# Changes to a minibinder against a hotdog fold thioesterase

The target is a hotdog fold thioesterase from Alphaproteobacteria.

Target sequence: MSRMPSLAEVNAFFEEAFPGSGARPVITGMREDEAVARLEAGPQHLRPGNYVSGPTQMSLADTVTYVAIFTRIGITPMTVTTSLNMTFLRPLIADVVIAKASLLTLGRTLAVAEVEIRGEDSARPASHAVVTYAIPRKD

Starting binder sequence: SLWSRESNGNTADLRRDPDGDFELILIMTRKDGSTRTFTFTFVDSDLASVIASAEESFEFMERLQARQ

Modelled complex:
């Protein structure tokens, strides 16, 4: 049974990988096969009218998927080839964005997750993604 | 194709799918020749707003490629 890292450990990992403060997502929830990230949207994430940009949502989907994988195999810095299929259901207008990833499968070489992204105060997702990662093998 | 871009080995193509939604396919090419694919579907969106998002997303993908 693999051990799950703490929220503190995961957030420290991302702080080291992307040094700086402020406008980065924070991992706020983790359980087996699931992760939740919270982003306070700043100017770099927003278009006029407080519309959260597509690239911001894409980056958030990538990040929260990595964390969902960490819940099963621990914090593993790795290079993966990814495929991201994202559906933008409605404009995302929010000061705070919530992304939740759920693993659909995790094998030795492949991980697939589904991600929902919404405004903190909205019950309905603004976008949905299926994210596929190749997990490098030691061969 | 409703809109397309090609630059630095990267491509983007916007089309209308059979259900009438807009689909954007972005393909980033890495230095080693491998690719990363992003597929975006826009539901209940107008064309002008989708093209603006496609342009922004292609430029973002170009910056992402440059960091690798």
């Amino acid at each position: 049974m693999s051990r799950m890292p703490s929220l503190a450990e995961v957030n420290a990992f991302f702080e080291e990988a992307f040094p700086g403060s402020g406008a980065r997502p924070v991992i706020t929830g983790m359980r087996e096969d699931e992760a939740v990230a919270r982003l306070e949207a700043g100017p770099q994430h927003l278009r006029p009218g407080n519309y959260v940009s597509g690239p911001t949502q894409m980056s958030l989907a990538d990040t929260v998927t990595y964390v969902a994988i960490f819940t099963r195999i621990g914090i593993t810095p790795m290079t993966v080839t990814t495929s991201l299929n994202m559906t933008f259901l409605r404009p995302l207008i929010a000061d705070v964005v919530i992304a939740k990833a759920s693993l659909l499968t995790l094998g030795r070489t492949l991980a697939v997750a589904e991600v929902e992204i919404r405004g903190e105060d909205s019950a309905r997702p603004a976008s949905h993604a299926v994210v596929t990662y190749a997990i490098p093998r030691k061969d | 194709s409703l809109w397309s871009r090609e630059s630095n080995g990267n491509t983007a193509d916007l089309r209308r799918d059979p259900d009438g939604d807009f689909e954007l396919i972005l393909i980033m090419t890495r230095k080693d020749g491998s690719t990363r694919t992003f597929t975006f579907t826009f539901v209940d969106s107008d064309l002008a707003s989708v093209i603006a998002s496609a342009e922004e997303s292609f430029e973002f993908m170009e910056r992402l490629q440059a960091r690798q």

All structures and outcomes here are computed predictions, not measurements of affinity.

1. The first candidate changes binder arginine 30 to threonine, phenylalanine 40 to lysine and glutamate 56 to phenylalanine. Arg30 grazes target Val80 and Thr81; Phe40, on strand 4, rests against target Met58, Met86 and Phe88; and helical Glu56 meets target Pro55 and forms a salt bridge with Arg47. The variant shows reduced predicted binding, so the starting design remains the template. No reliable pose emerges. A charge among hydrophobic residues and a lost salt bridge are both plausible causes.

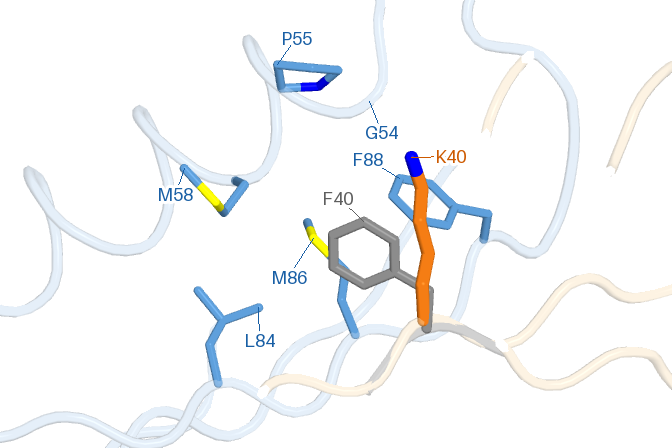
Phenylalanine 40 to lysine, overlaid on the earlier pose near target Met58, Met86 and Phe88, with the old side chain gray, the new orange and the target blue. Each close-up shows one of several predicted models, with close polar atoms joined by dashes; the text follows the consensus of the predictions, so the two can differ.

2. Binder phenylalanine 40 changes to glutamate, valine 43 to isoleucine and alanine 52 to isoleucine. Val43 pairs its backbone with target Phe88, and Ala52 skims target Arg47. With these changes, predicted binding should persist about unchanged, and the template stays. Glu40 keeps target Met58 and Phe88 but loses Met86, while Ile43 adds target Thr87 and Leu89. Gains and losses may cancel.

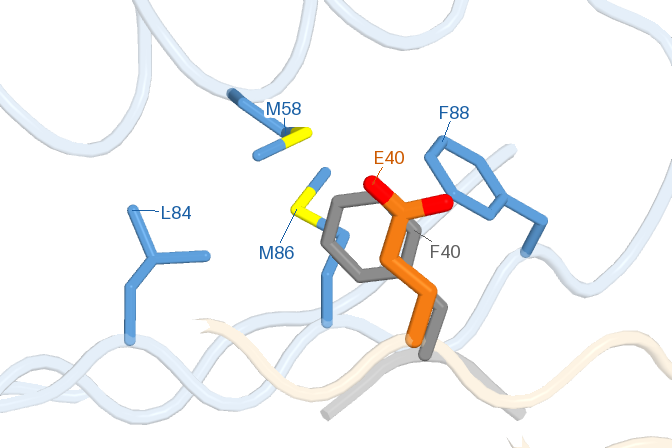
Phenylalanine 40 to glutamate, beside target Met58, Met86 and Phe88.

3. Binder phenylalanine 40, against target Met58, Met86 and Phe88, changes to valine. One would expect this candidate to bind far more tightly, and it becomes the template. Val40 touches only target Phe88; binder Phe60 gains target Ser59, and binder Phe38 loses target Met58. Since less contact at position 40 serves better, the ring probably crowded the interface.

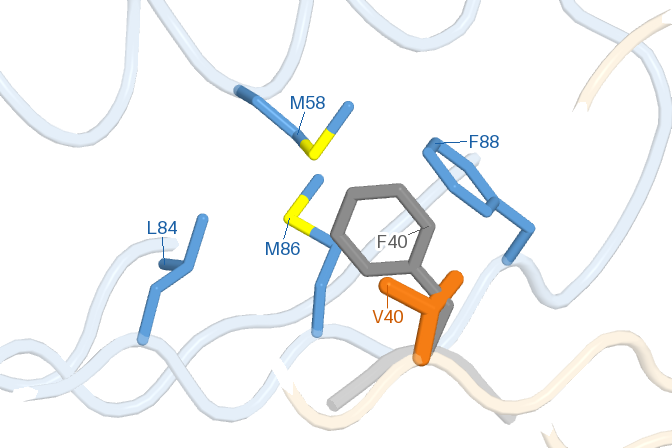
Phenylalanine 40 to valine, beside target Met58, Met86 and Phe88.

4. Binder phenylalanine 38 changes to methionine, serine 53 to aspartate and serine 57 to glutamate. Phe38 lies against target Leu84; on the binder helix, Ser53 brushes target Arg47, and Ser57 target Pro55 and Met58. The candidate shows greatly reduced predicted binding and is dropped. Without a dependable pose, the lost ring and the added charges cannot be told apart as causes.

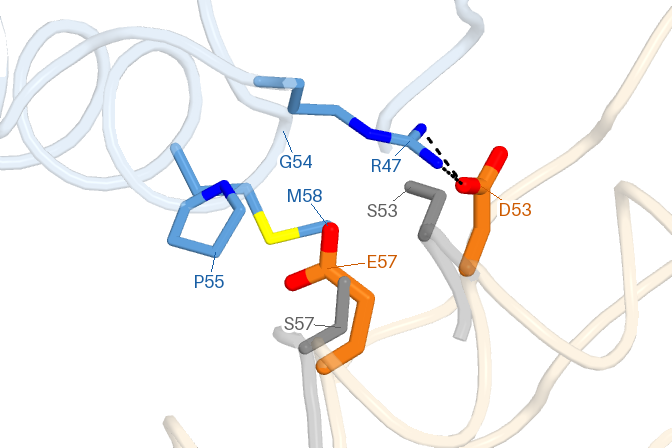
Serine 57 to glutamate and serine 53 to aspartate, with target Arg47, Pro55 and Met58.

5. Binder serine 53, just within reach of target Arg47, changes alone to tyrosine. Modelled binding should weaken sharply, so the template stays. The binder cannot be placed with confidence, perhaps because this part of its helix has no room for a large ring.

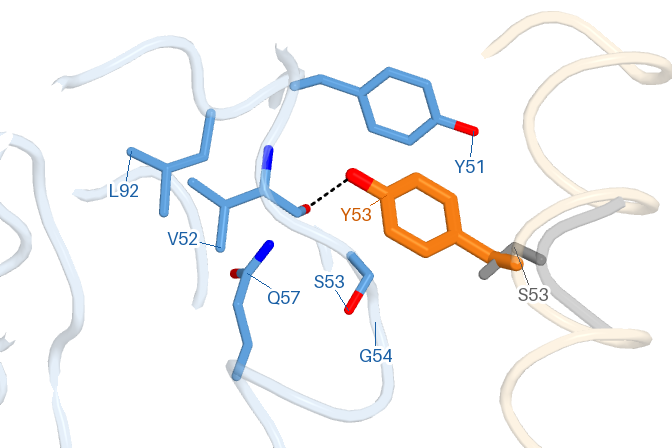
Binder serine 53 to tyrosine, with target Tyr51, Val52, Gln57 and Leu92.

6. Binder aspartates 17 and 21 change to asparagine, and valine 40 to leucine. Neither aspartate has a steady target contact, while Val40 touches target Phe88. One would expect much tighter binding, and all three changes enter the template. Leu40 reaches target Met58 as well as Phe88, binder Phe38 regains Met58, and binder Val43 gains target Leu89. The asparagines make no lasting contact. Leucine plausibly fills the space without crowding, although removing two negative charges may also help.

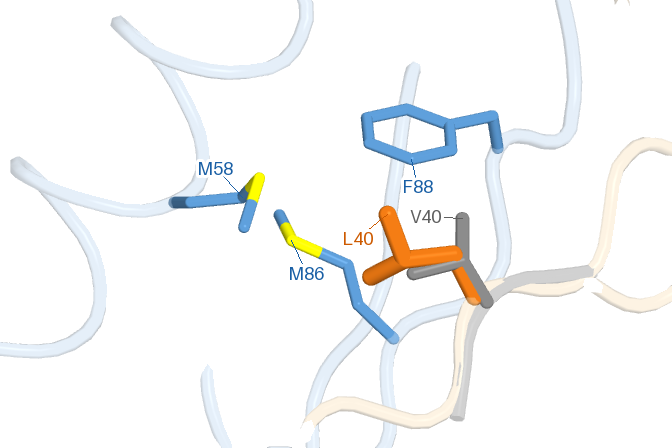
Valine 40 to leucine, beside target Met58, Met86 and Phe88.

7. Binder arginine 36 changes to lysine, serine 49 to aspartate and phenylalanine 60 to tryptophan. Arg36 forms a salt bridge with target Asp62 and both touches and hydrogen-bonds to Thr81. Ser49 has no steady partner, and Phe60 covers target Pro55 and Met58. The candidate shows reduced predicted binding and is set aside. Lys36 keeps the salt bridge but trades target Thr81 for Thr82, Trp60 keeps the same partners, and Asp49 finds none. The lost hydrogen bond, larger ring or added charge could be responsible.

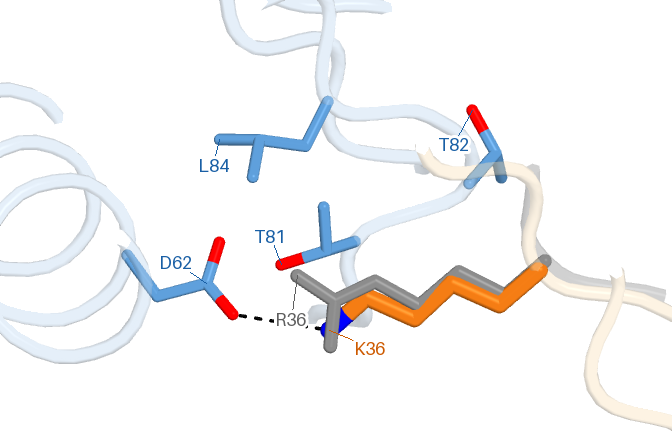
Arginine 36 to lysine, near target Asp62, Thr81 and Thr82.

8. Binder alanine 52, which skims target Arg47, changes to lysine. Predicted binding should stay much the same, and the template is retained. Lys52 makes no steady contact, suggesting that it can turn toward solvent, away from the like charge.

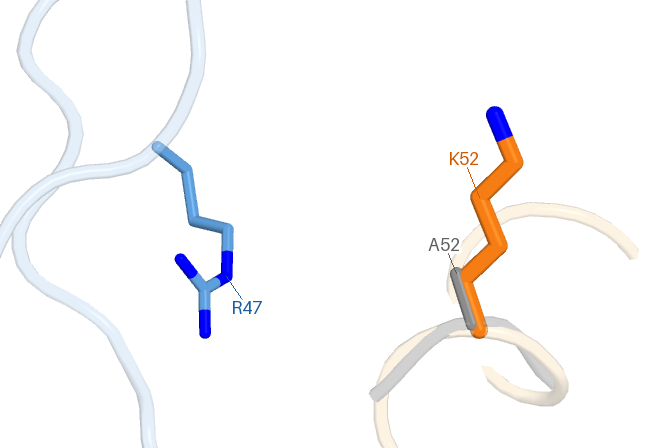
Alanine 52 to lysine, near target Arg47.

9. Binder arginine 36 changes to glutamine, valine 43 to alanine and glutamate 56 to arginine. Arg36 and Glu56 form salt bridges with target Asp62 and Arg47 respectively, and the Val43 side chain meets target Leu89. One would expect far weaker binding, and nothing is carried forward. No trustworthy pose results. Neither salt bridge could survive, and Arg56 may repel target Arg47.

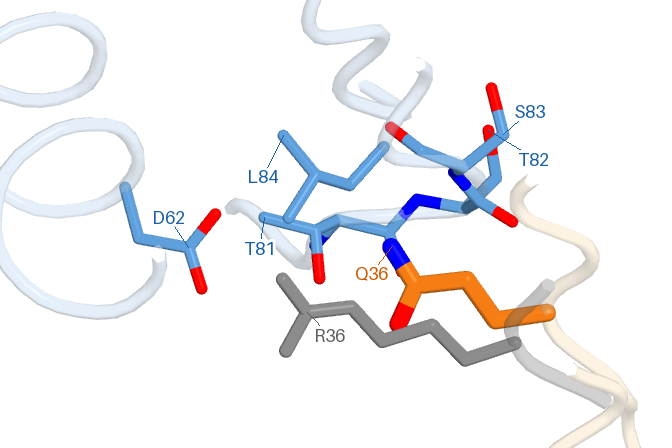
Arginine 36 to glutamine, overlaid on the earlier pose near target Asp62 and Thr81.

10. Binder serine 1, a loop residue without a steady target contact, changes to histidine. The candidate shows essentially unchanged predicted binding and is not adopted. His1 also lacks a partner, probably because the terminus lies outside the interface.

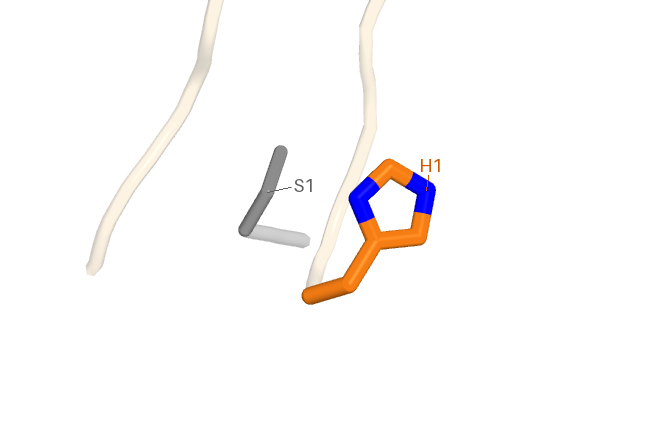
Serine 1 to histidine, with no target residue close enough to draw.

11. Binder leucine 40, against target Met58 and Phe88, changes back to phenylalanine. Computed binding should weaken greatly, so leucine stays. Phe40 adds target Met86, and binder Thr39 gains a hydrogen bond to target Asn85. These extra contacts do not explain the loss. As in candidate 3, an isolated comparison favors an aliphatic side chain, suggesting that the rigid ring fits poorly.

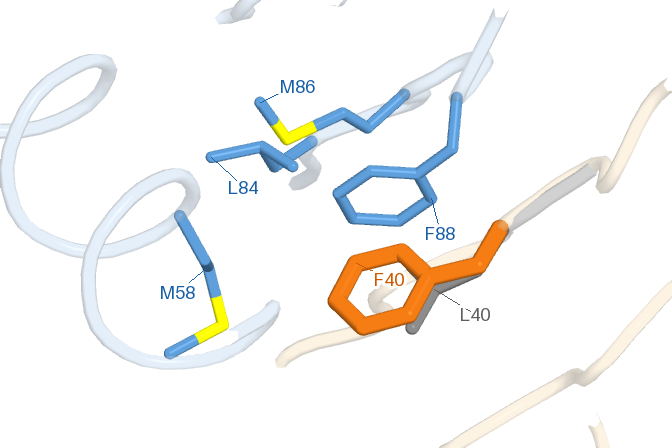
Leucine 40 to phenylalanine, beside target Met58, Met86 and Phe88.

12. Binder threonine 41 changes to glutamine. Thr41 touches target Thr87 and shares backbone hydrogen bonds with Met86 and Phe88. One would expect binding about as tight as that of the template, which stays. Gln41 preserves all these contacts, presumably because strand pairing depends little on this side chain.

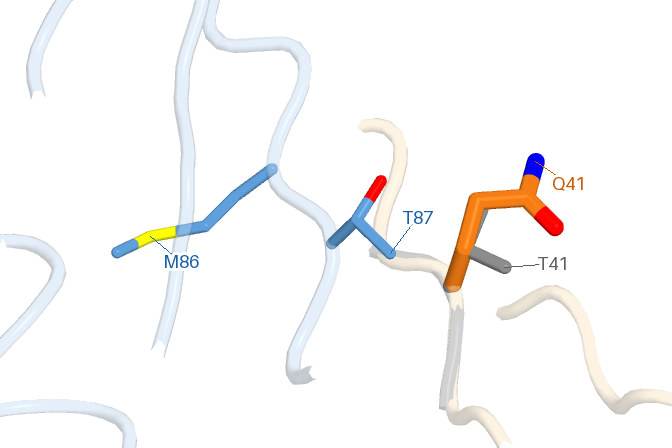
Threonine 41 to glutamine, beside target Met86 and Thr87.

13. Binder arginine 36 changes to lysine, phenylalanine 38 to tryptophan and phenylalanine 60 to isoleucine. Arg36 engages target Asp62 and Thr81. Both rings touch target Met58, with Phe38 also on Leu84 and Phe60 on Pro55. The candidate shows much poorer predicted binding and is discarded. Its pose is uncertain, but enlarging one ring and removing the other may spoil the fit around Met58.

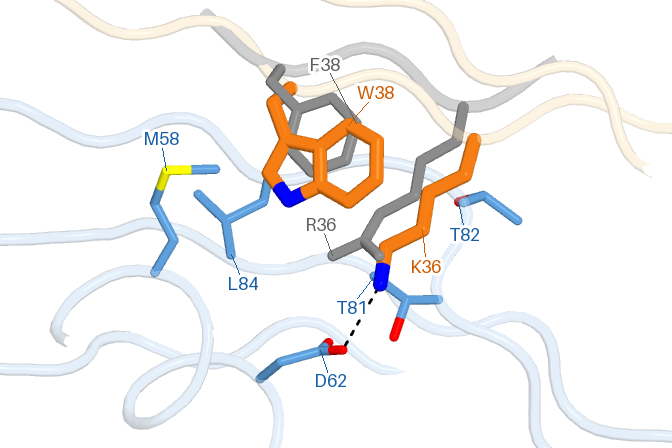
Arginine 36 to lysine and phenylalanine 38 to tryptophan, near target Met58, Asp62 and Leu84.

14. Binder phenylalanines 38 and 60 change to leucine, and serine 57 to glutamate. Both rings lean on target Met58, which Ser57 only brushes. Predicted binding should fall steeply, leaving the template in place. Glu57 settles against target Pro55 and Met58, but both leucines lose Met58, and binder Glu56 loses its packing against target Arg47 and Pro55. The leucines may be too short, or Glu57 may displace its neighbors.

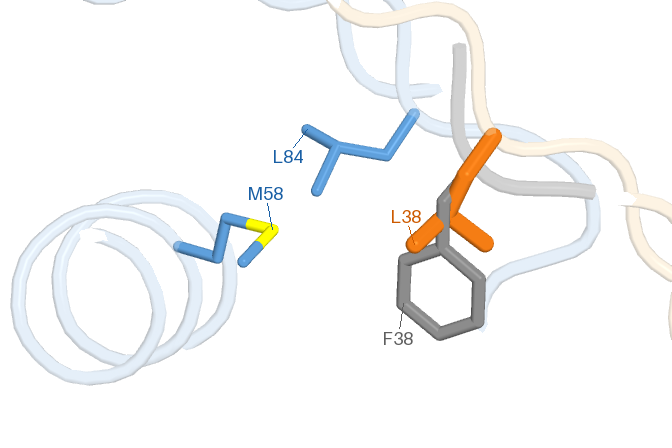
Phenylalanine 38 to leucine, with target Met58 and Leu84.

15. Binder arginine 36 changes to methionine, phenylalanine 38 to isoleucine and leucine 40 to aspartate. Arg36 pairs with target Asp62, while the other two share target Met58. One would expect weaker binding, and the template stays. Met36 lies against target Thr81 and Thr82 without the salt bridge; Ile38 keeps only target Leu84, and Asp40 only Phe88. Binder Thr39 gains a hydrogen bond to target Asn85. Uncovering Met58 and placing a charge in the hydrophobic patch probably outweigh it.

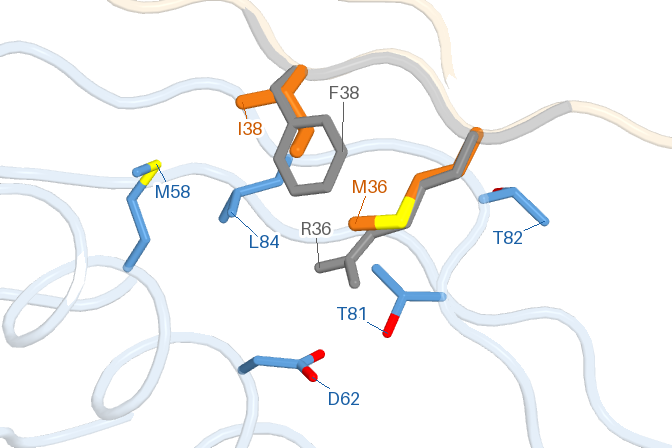
Arginine 36 to methionine and phenylalanine 38 to isoleucine, near target Met58, Thr81, Thr82 and Leu84.

16. Binder arginine 36 changes to methionine, phenylalanine 42 to tyrosine and arginine 63 to alanine. Arg36 engages target Asp62 and Thr81, Phe42 touches target Phe88, and helical Arg63 has no steady partner. The candidate shows improved predicted binding and becomes the template. Met36 rests on target Thr81 and Thr82, Tyr42 keeps Phe88, Ala63 stays unengaged, and binder Ser57 gains packing against target Met58. The Asp62 salt bridge appears dispensable here, although no single change can be credited.

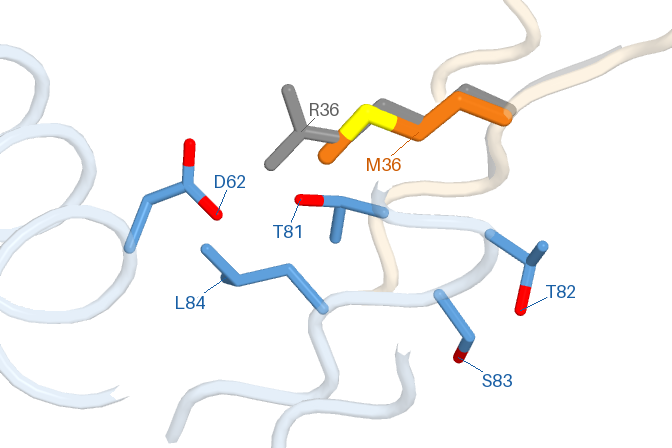
Arginine 36 to methionine, near target Asp62, Thr81 and Thr82.

17. Binder serine 45, in a loop with no lasting target contact, changes to alanine. Modelled binding should remain about the same, and the template is kept. Ala45 is likewise unengaged, which probably explains the indifference.

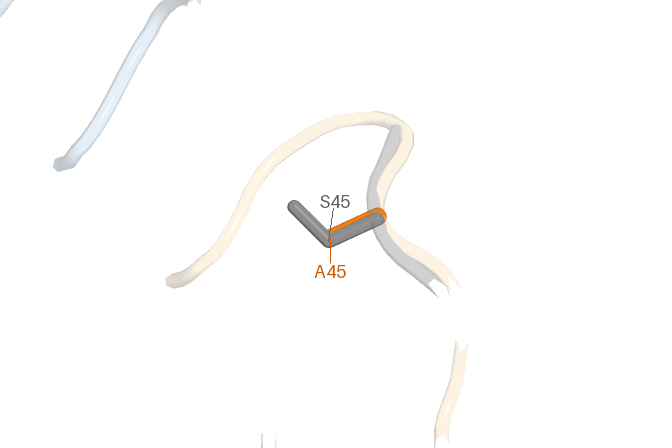
Serine 45 to alanine, with no target residue close enough to draw.

The best design is candidate 16, which has a confidently modelled interface and is predicted to bind far better than the start. It carries Asn17, Asn21, Met36, Leu40, Tyr42 and Ala63.

Final binder sequence: SLWSRESNGNTADLRRNPDGNFELILIMTRKDGSTMTFTLTYVDSDLASVIASAEESFEFMEALQARQ

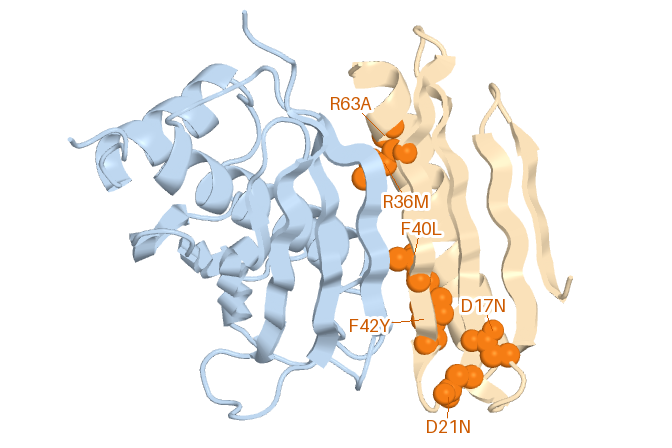
The final complex, with the target pale blue, the binder pale orange and side chains that differ from the start as orange spheres.

The predictions favor a binder that extends the target's sheet, pairing the backbones of binder residues 37, 39, 41 and 43 with target Thr82, Leu84, Met86 and Phe88. Position 40 does best with a medium-sized aliphatic side chain, here leucine, against target Met58 and Phe88. Around it, the favored binder keeps Phe38 on target Met58 and Leu84, Phe60 on target Pro55, Met58 and Ser59, and an aromatic residue at 42 on Phe88. Binder Glu56 complements target Arg47, Arg30 hydrogen-bonds to the backbone of target Thr81, and methionine is acceptable at 36.

The clearest things to avoid are phenylalanine at binder position 40 and tyrosine at 53, each tested alone. Candidates that replace Phe38, Glu56 or Phe60 also fare worse, and those with a charge at 40 never improve, though all of these carry other changes too. In these predictions, fit around the hydrophobic patch seems to matter more than additional contacts.